# Side-chain changes in a minibinder against a DUF2793 protein

Our target is a DUF2793 domain-containing protein from Sphingomonadaceae.

Target sequence: MAADPNPLVFNPSPTITSHAVAYGQPGSAAVAVDPDHPLPVGQRWTAATATPLVGSASASGAAGPFTPELGRAIWLTLGGTWAGTVRVLRSLDGGTTCLPLSAGGQPWGVFTANAQEPVREETVAGATYWLDIALTSGTLTYEVRQ

Starting minibinder sequence: PEYIYNVLKKVKDEKLYKEFEKIVEEAIRQKELGNSEYGIEYAEKEMNEIYKRVEDEEEKNLAARLAQNVITYARQ

The predicted pose of the binder on its target:
């Protein structure tokens, strides 16, 4: 059988049910979906399309926004030689109101050293992420991405 | 996962370190057994209880970071 050059179906029938679904390995008989043969599903990662927030800072200030795709982990990378505090902030109104991340009603998301770790998986459309950078010395490099 | 243990290393109090380590390792074990949802719920509950109990802001922040790190790992 030719490798998928065009619409070849494994079960071409002159009668079609408008709602039938089937699955199976290439070259094998199709398995119709029914209560005894549920449709297998799995998450497949594709490259994230959100534009990474990347930059450097030698003075205190804000960085952002980062607009995440939903359901993907948001990774923070802090690098460089610096002293100070970086806070990860979240906004639901395009940056007008930014609040720290919270867990159980308590704020968190404060970083005082280099790090590379996930900070959130967003589920609300329109959320944006910002960094509040308070440097006492040095040059911070930062990246927020998926 | 290295990023989880990098955070764990920042815990200075030996008793608290052991509490965090126990939670992290159990959640990882549950993921390896195919029980990721249970491991996530366990880690969230246990880290939240530590978060409420400890008074030091750095220790609270570490509990929250560890919880998020474990959740992300378990969902991979």
């Amino acid at each position: 059988m030719a490798a998928d050059p065009n619409p070849l179906v494994f079960n071409p029938s002159p009668t079609i049910t408008s709602h039938a679904v089937a699955y199976g390995q290439p070259g094998s008989a199709a398995v119709a979906v029914d209560p005894d043969h549920p449709l297998p599903v799995g998450q497949r990662w594709t490259a994230a399309t959100a534009t990474p927030l990347v930059g450097s800072a030698s003075a205190s200030g804000a960085a952002g926004p980062f607009t995440p795709e939903l359901g993907r982990a948001i990774w923070l990378t802090l690098g460089g030689t610096w002293a100070g505090t970086v806070r990860v902030l979240r906004s639901l109104d395009g940056g007008t109101t930014c609040l720290p991340l919270s867990a159980g009603g308590q704020p968190w998301g404060v970083f005082t050293a280099n790090a590379q770790e996930p900070v959130r998986e967003e589920t609300v459309a329109g959320a944006t992420y910002w960094l509040d950078i308070a440097l006492t010395s040095g040059t911070l490099t930062y990246e927020v991405r998926q | 996962p290295e990023y989880i243990y990098n955070v764990l290393k920042k815990v200075k109090d030996e008793k608290l370190y052991k509490e965090f380590e126990k939670i992290v390792e159990e959640a990882i074990r549950q993921k390896e057994l195919g029980n990721s949802e249970y491991g996530i719920e366990y880690a969230e509950k246990e880290m939240n209880e530590i978060y409420k109990r400890v008074e030091d802001e750095e220790e609270k922040n570490l509990a929250a970071r560890l919880a998020q790190n474990v959740i992300t790992y378990a969902r991979q």

Every structure and every effect on binding that follows comes from computation, not from experiment.

## Trial 1: p.Glu59Gly and p.Gln68Asn

We begin with p.Glu59Gly and p.Gln68Asn in the binder's helix 4, and predicted affinity decreases relative to the starting design, which remains our best so far, the incumbent. Binder Gln68 lies against target Trp108 and Val119. The shorter asparagine keeps those contacts and even adds hydrogen bonds to the target backbone at Pro118 and Val119, while position 59 has no lasting partner before or after. So the contacts don't explain the loss, though glycine may destabilize the helix.

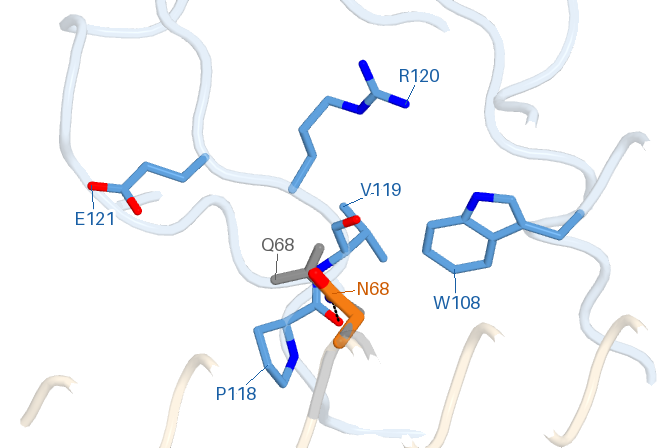
Binder p.Gln68Asn, old side chain gray and new orange, with target Trp108 and Pro118 through Glu121 in blue. Only one of the repeated predictions is pictured each time, with dashes for its possible hydrogen bonds; a bond that most other predictions lack is treated as absent in the text.

## Trial 2: p.Arg65Ile and p.Gln76Leu

With p.Arg65Ile and p.Gln76Leu, the design is predicted to bind far worse. In the incumbent, Arg65 of helix 4 rests on target Trp108 and Phe111 and forms a salt bridge with target Glu117, whereas the binder's terminal Gln76 only grazes target Trp75. The variant cannot be placed confidently. Isoleucine has neither arginine's reach nor its charge, which makes it a suspect, but either change could contribute.

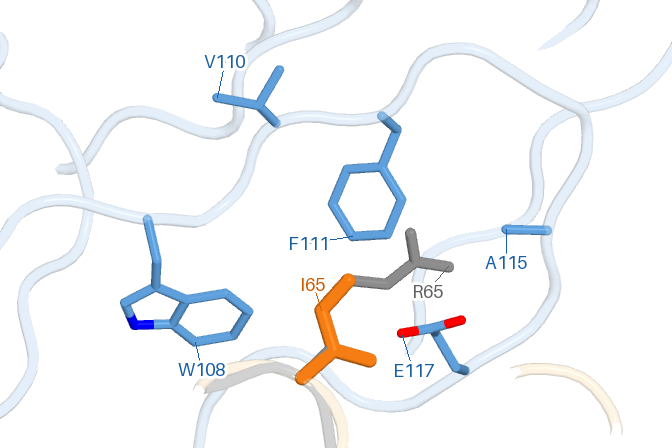
Binder p.Arg65Ile, overlaid on the incumbent's pose, near target Trp108, Phe111 and Glu117.

## Trial 3: p.Tyr3Glu and p.Arg75Met

Next come p.Tyr3Glu and p.Arg75Met, and the modelled interaction gets much weaker. Binder Tyr3, in helix 1, sets its ring against target Trp75 and Pro118, and binder Arg75, in helix 4, pairs with target Glu121. No reliable binding mode emerges for the variant. A carboxylate probably suits those rings poorly, and methionine cannot form a salt bridge, but we can't separate the effects.

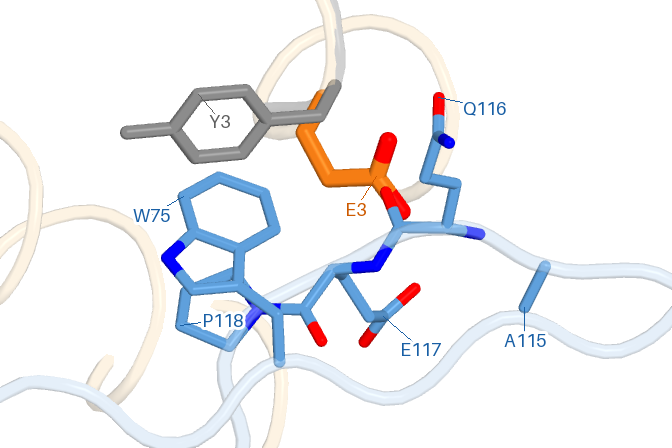
Binder p.Tyr3Glu, superimposed on the incumbent's pose, near target Trp75, Glu117 and Pro118.

## Trial 4: p.Gln76Val

On its own, p.Gln76Val is predicted to be damaging. The binder's last residue sits beyond helix 4 and merely brushes target Trp75, yet with valine the docking becomes uncertain. So light a contact hardly explains that; perhaps this chain end prefers a polar side chain. The starting design is still the incumbent.

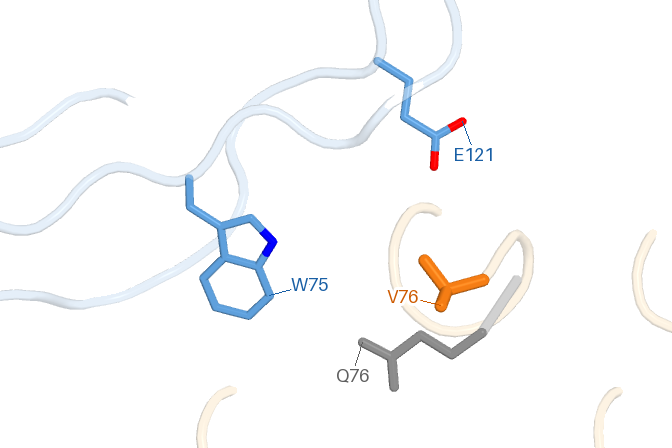
Binder p.Gln76Val with target Trp75 and Glu121.

## Trial 5: p.Asn48Ser

Now take p.Asn48Ser, in helix 3: predicted affinity increases. Binder Asn48 just reaches target Gly104, and the smaller serine makes no persistent contact. Trimming the side chain may ease the fit at this edge, although no new interaction accounts for the gain. We carry Ser48 forward.

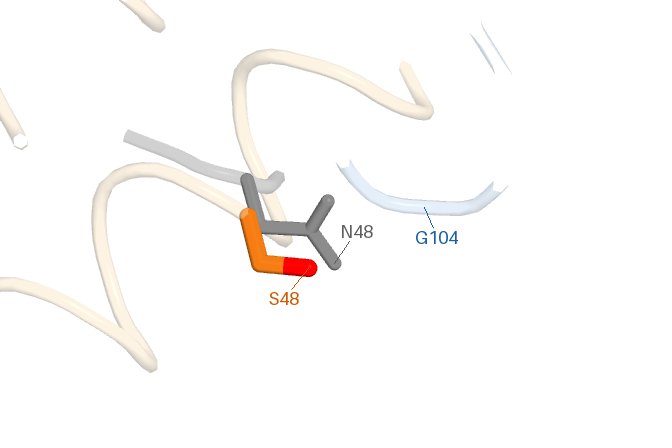
Binder p.Asn48Ser beside target Gly104.

## Trial 6: p.Lys10Arg and p.Ile71Arg

Add p.Lys10Arg and p.Ile71Arg, and the design is predicted to bind better. In the binder's helix 1, Lys10 has no steady partner, but arginine, with its longer reach, hydrogen-bonds to target Thr112. In helix 4, position 71 only skims target Glu121 before and after, though a positive charge may suit that acidic neighbour. Meanwhile, binder Asn69 stops leaning on target Pro118. We can't credit either change alone, and both enter the incumbent.

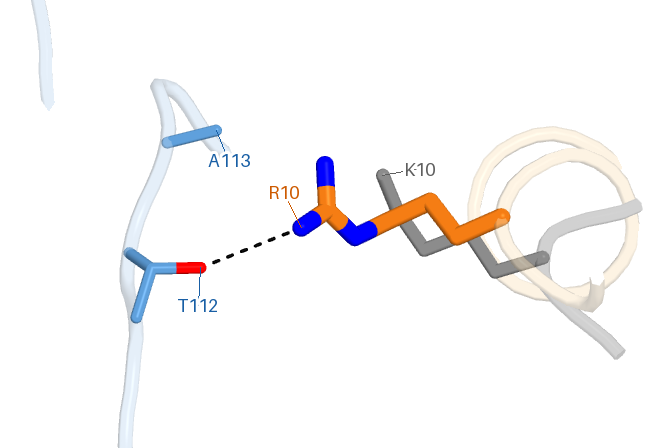
Binder p.Lys10Arg with target Thr112 and Ala113.

## Trial 7: p.Phe20Met and p.Ala74Leu

The pair p.Phe20Met and p.Ala74Leu is predicted to be advantageous. Neither binder position, in helices 2 and 4 respectively, engages the target consistently before or after, and binder Asn69 actually loses its hydrogen bond to target Glu117. The contacts offer no explanation; altered packing within the binder is one possibility. Both changes are kept.

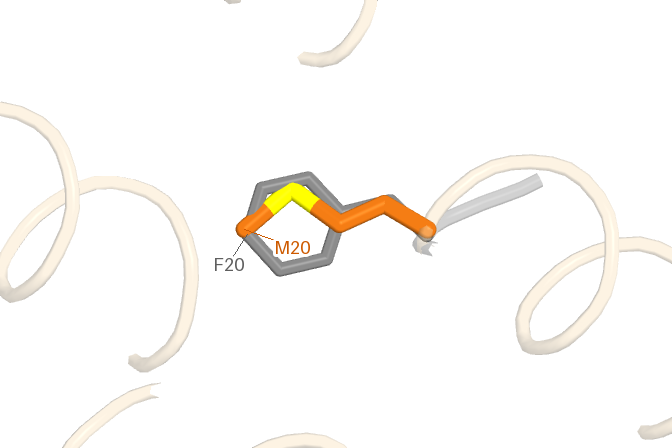
Binder p.Phe20Met, with no target residue close enough to draw.

## Trial 8: p.Lys52Tyr and p.Gln68Gly

When p.Lys52Tyr comes with p.Gln68Gly, predicted affinity decreases sharply. Binder Lys52, in helix 3, has only a glancing contact with target Gln106. Binder Gln68 sits against target Trp108 and Val119 and, in the current incumbent, also hydrogen-bonds to target Glu121. The variant finds no convincing placement. Glycine removes that whole side chain and tends to loosen helices, a plausible cause, although the tyrosine may share the blame.

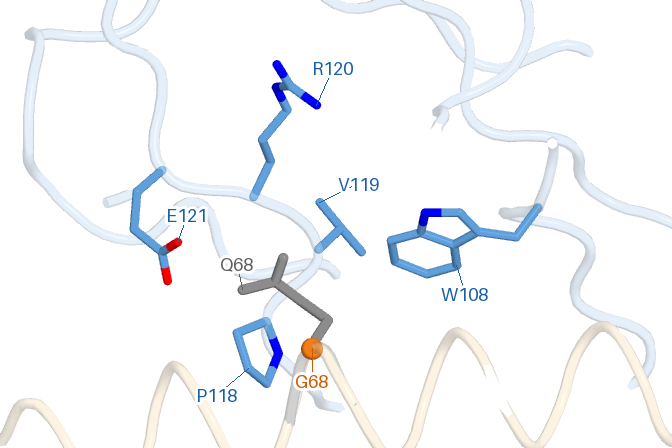
Binder p.Gln68Gly, laid onto the incumbent's pose, near target Trp108, Val119 and Glu121.

## Trial 9: p.Tyr3Leu and p.Thr72Met

Together, p.Tyr3Leu and p.Thr72Met make the modelled interaction far weaker. Both original binder residues touch target Pro118: Tyr3 also meets target Trp75, and Thr72, in helix 4, hydrogen-bonds to target Glu121. With no dependable model of the new complex, we reason from chemistry. Leucine is hydrophobic but lacks the flat ring, and methionine trades a hydroxyl for extra length. Either could spoil the fit around the proline.

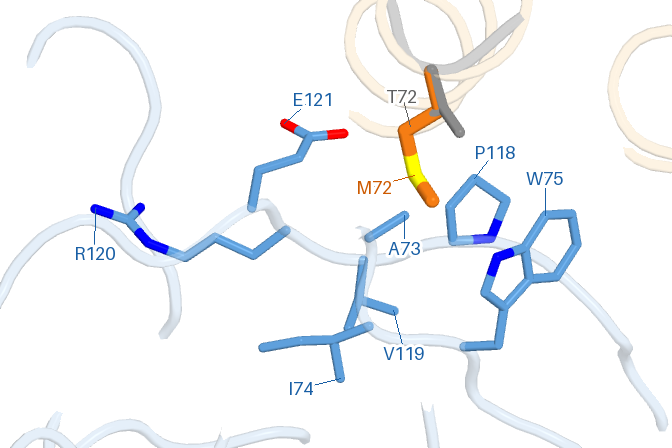
Binder p.Thr72Met, overlaid on the incumbent's pose, near target Trp75, Pro118 and Glu121.

## Trial 10: p.Thr72Lys and p.Gln76Ile

The variant carrying p.Thr72Lys and p.Gln76Ile is predicted to bind much worse, and its position on the target is unresolved. You might expect lysine to pair with target Glu121, but it may be too long for the spot where binder Thr72 meets that glutamate and target Pro118. Isoleucine, replacing binder Gln76 at the fringe of target Trp75, resembles the valine of trial 4 and could carry its own cost.

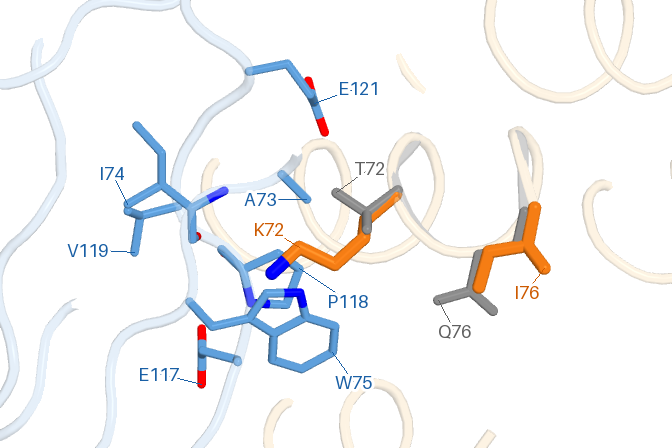
Binder p.Thr72Lys and p.Gln76Ile, placed on the incumbent's pose, near target Trp75, Pro118 and Glu121.

## Trial 11: p.Arg10Phe and p.Gln68Trp

Two aromatic changes, p.Arg10Phe and p.Gln68Trp, are predicted to be severely damaging. By now binder Arg10 only brushes target Ala113, so it has little contact to lose. Binder Gln68 has more at stake, with target Trp108, Val119 and Glu121 around it. The variant yields no trustworthy arrangement. An indole may be too bulky for glutamine's place, although this trial doesn't isolate it.

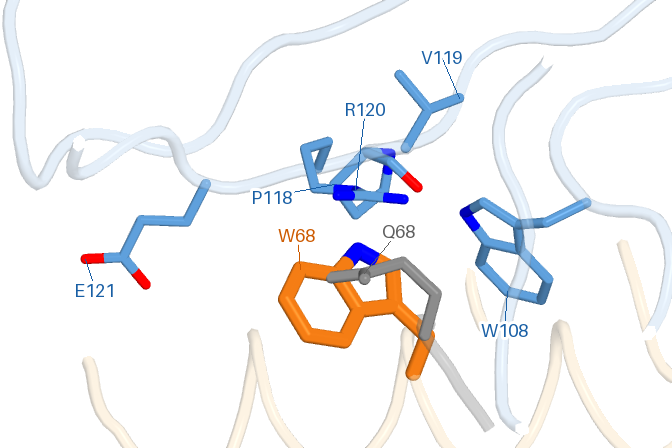
Binder p.Gln68Trp with target Trp108 and Pro118 through Glu121.

## Trial 12: p.Ala64Trp and p.Arg65Gln

For the helix 4 neighbours p.Ala64Trp and p.Arg65Gln, we see a large decrease in predicted affinity. Binder Ala64 puts its methyl group against target Trp108, probably leaving little room for a tryptophan. Glutamine, being neutral, cannot reproduce the salt bridge from binder Arg65 to target Glu117, and has less length to lay along target Trp108 and Phe111. These are inferences, since the variant doesn't dock with confidence.

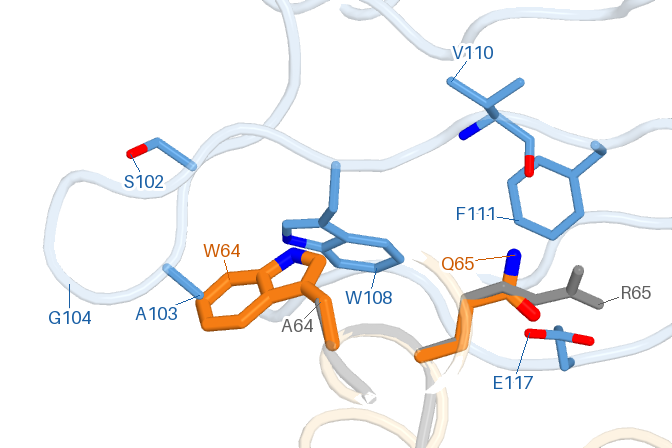
Binder p.Ala64Trp and p.Arg65Gln, superimposed on the incumbent's pose, near target Trp108, Phe111 and Glu117.

## Trial 13: p.Ala64Gly and p.Gln68Asn

Shorten two side chains, with p.Ala64Gly and p.Gln68Asn, and the modelled interaction gets much weaker. Without its methyl group, binder position 64 scarcely reaches target Trp108. Binder Asn68 again keeps target Trp108 and Val119 and bonds to the backbone of Pro118 and Val119. But neither it nor binder Thr72 now hydrogen-bonds to target Glu121, which gains a salt bridge with binder Arg75.

Notice that both Asn68 variants gain backbone hydrogen bonds and still fall behind. Each also puts a glycine in helix 4, so we can't blame asparagine alone.

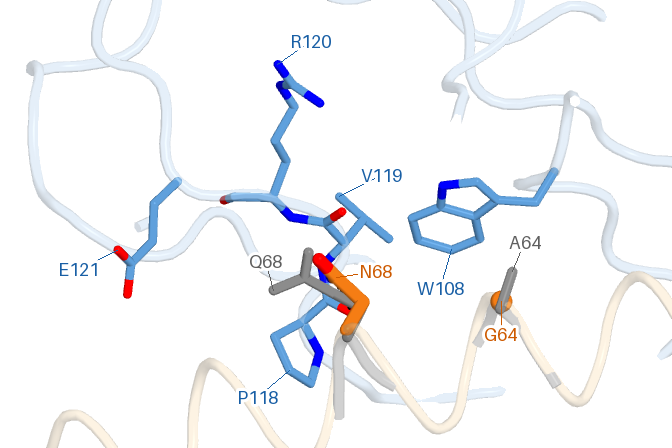
Binder p.Ala64Gly and p.Gln68Asn with target Trp108, Pro118, Val119 and Glu121.

## Trial 14: p.Lys52Thr and p.Asn61Phe

Combining p.Lys52Thr with p.Asn61Phe gives a design predicted to bind far worse. Binder Lys52 lies only marginally against target Gln106. Binder Asn61, in helix 4, hydrogen-bonds to the target backbone at Gly109 and Val110 and nestles against that valine. A phenyl ring cannot make those bonds, which may be why no clear binding mode appears, though the threonine could contribute too.

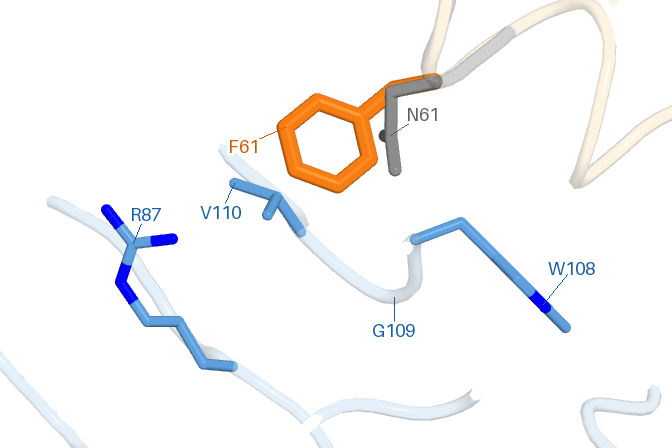
Binder p.Asn61Phe, laid onto the incumbent's pose, near target Trp108, Gly109 and Val110.

## Trial 15: p.Ala64Glu and p.Arg65Gln

Here p.Ala64Glu accompanies p.Arg65Gln, and the pair is predicted to be highly damaging. Glutamate brings size and charge to where binder Ala64 meets target Trp108, while the salt bridge from binder Arg65 to target Glu117 is again forfeited. The variant's placement is uncertain. Because trial 12 shares Gln65, that change could explain both results, and neither proves that position 64 must stay small.

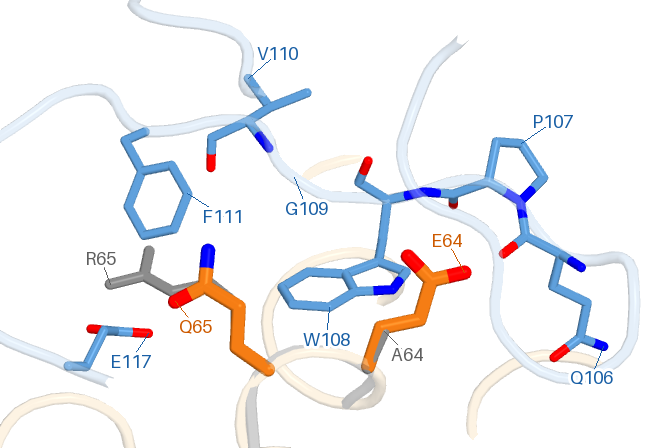
Binder p.Ala64Glu and p.Arg65Gln, overlaid on the incumbent's pose, near target Trp108, Phe111 and Glu117.

## Trial 16: p.Asn61Trp

With p.Asn61Trp alone, predicted affinity decreases steeply, and the complex can no longer be modelled reliably. This time we can assign the effect to one position. The small amide of binder Asn61 bonds to the target backbone at Gly109 and Val110, and a bulky indole probably cannot match that geometry. The phenylalanine variant fits the same reading.

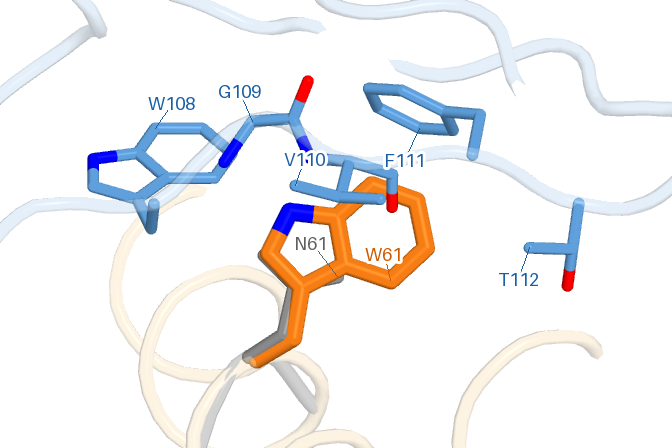
Binder p.Asn61Trp, placed on the incumbent's pose, near target Trp108 through Thr112.

## What this target wants from a binder

The best design overall is the incumbent from trial 7, carrying p.Lys10Arg, p.Phe20Met, p.Asn48Ser, p.Ile71Arg and p.Ala74Leu. It is predicted to bind far better than the start, and its interface is modelled with confidence.

Final sequence: PEYIYNVLKRVKDEKLYKEMEKIVEEAIRQKELGNSEYGIEYAEKEMSEIYKRVEDEEEKNLAARLAQNVRTYLRQ

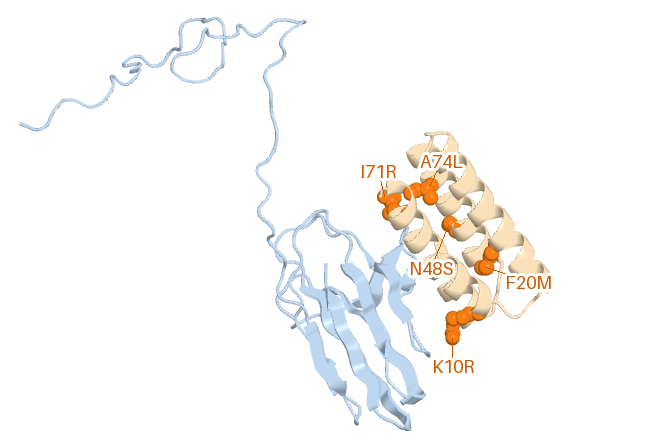
The whole final complex, target pale blue and binder pale orange, with side chains that differ from the start as orange spheres.

The predictions favor an interface carried mainly by the binder's helix 4. They favor a small amide at position 61 for the target backbone at Gly109 and Val110, and alanine at 64 against target Trp108. At 65 they favor arginine, which covers target Trp108 and Phe111 and pairs with Glu117. Binder Gln68 and Thr72 combine packing, on target Trp108 and Val119 and on Pro118 respectively, with hydrogen bonds to target Glu121. Binder Tyr3 supplies a ring for target Trp75 and Pro118, and binder Tyr51, never varied, meets target Gln106 and the backbone of Pro107.

The predicted gains all come from outside this core: serine at 48, arginines at 10 and 71 together, and Met20 with Leu74.

As for what to avoid in the binder, the cleanest evidence is against tryptophan at 61 and valine at 76. With the caution due to paired changes, the predictions also disfavor glycine in helix 4, bulkier residues at 64, 68 or 72, and giving up the ring of Tyr3 or the charge of Arg65.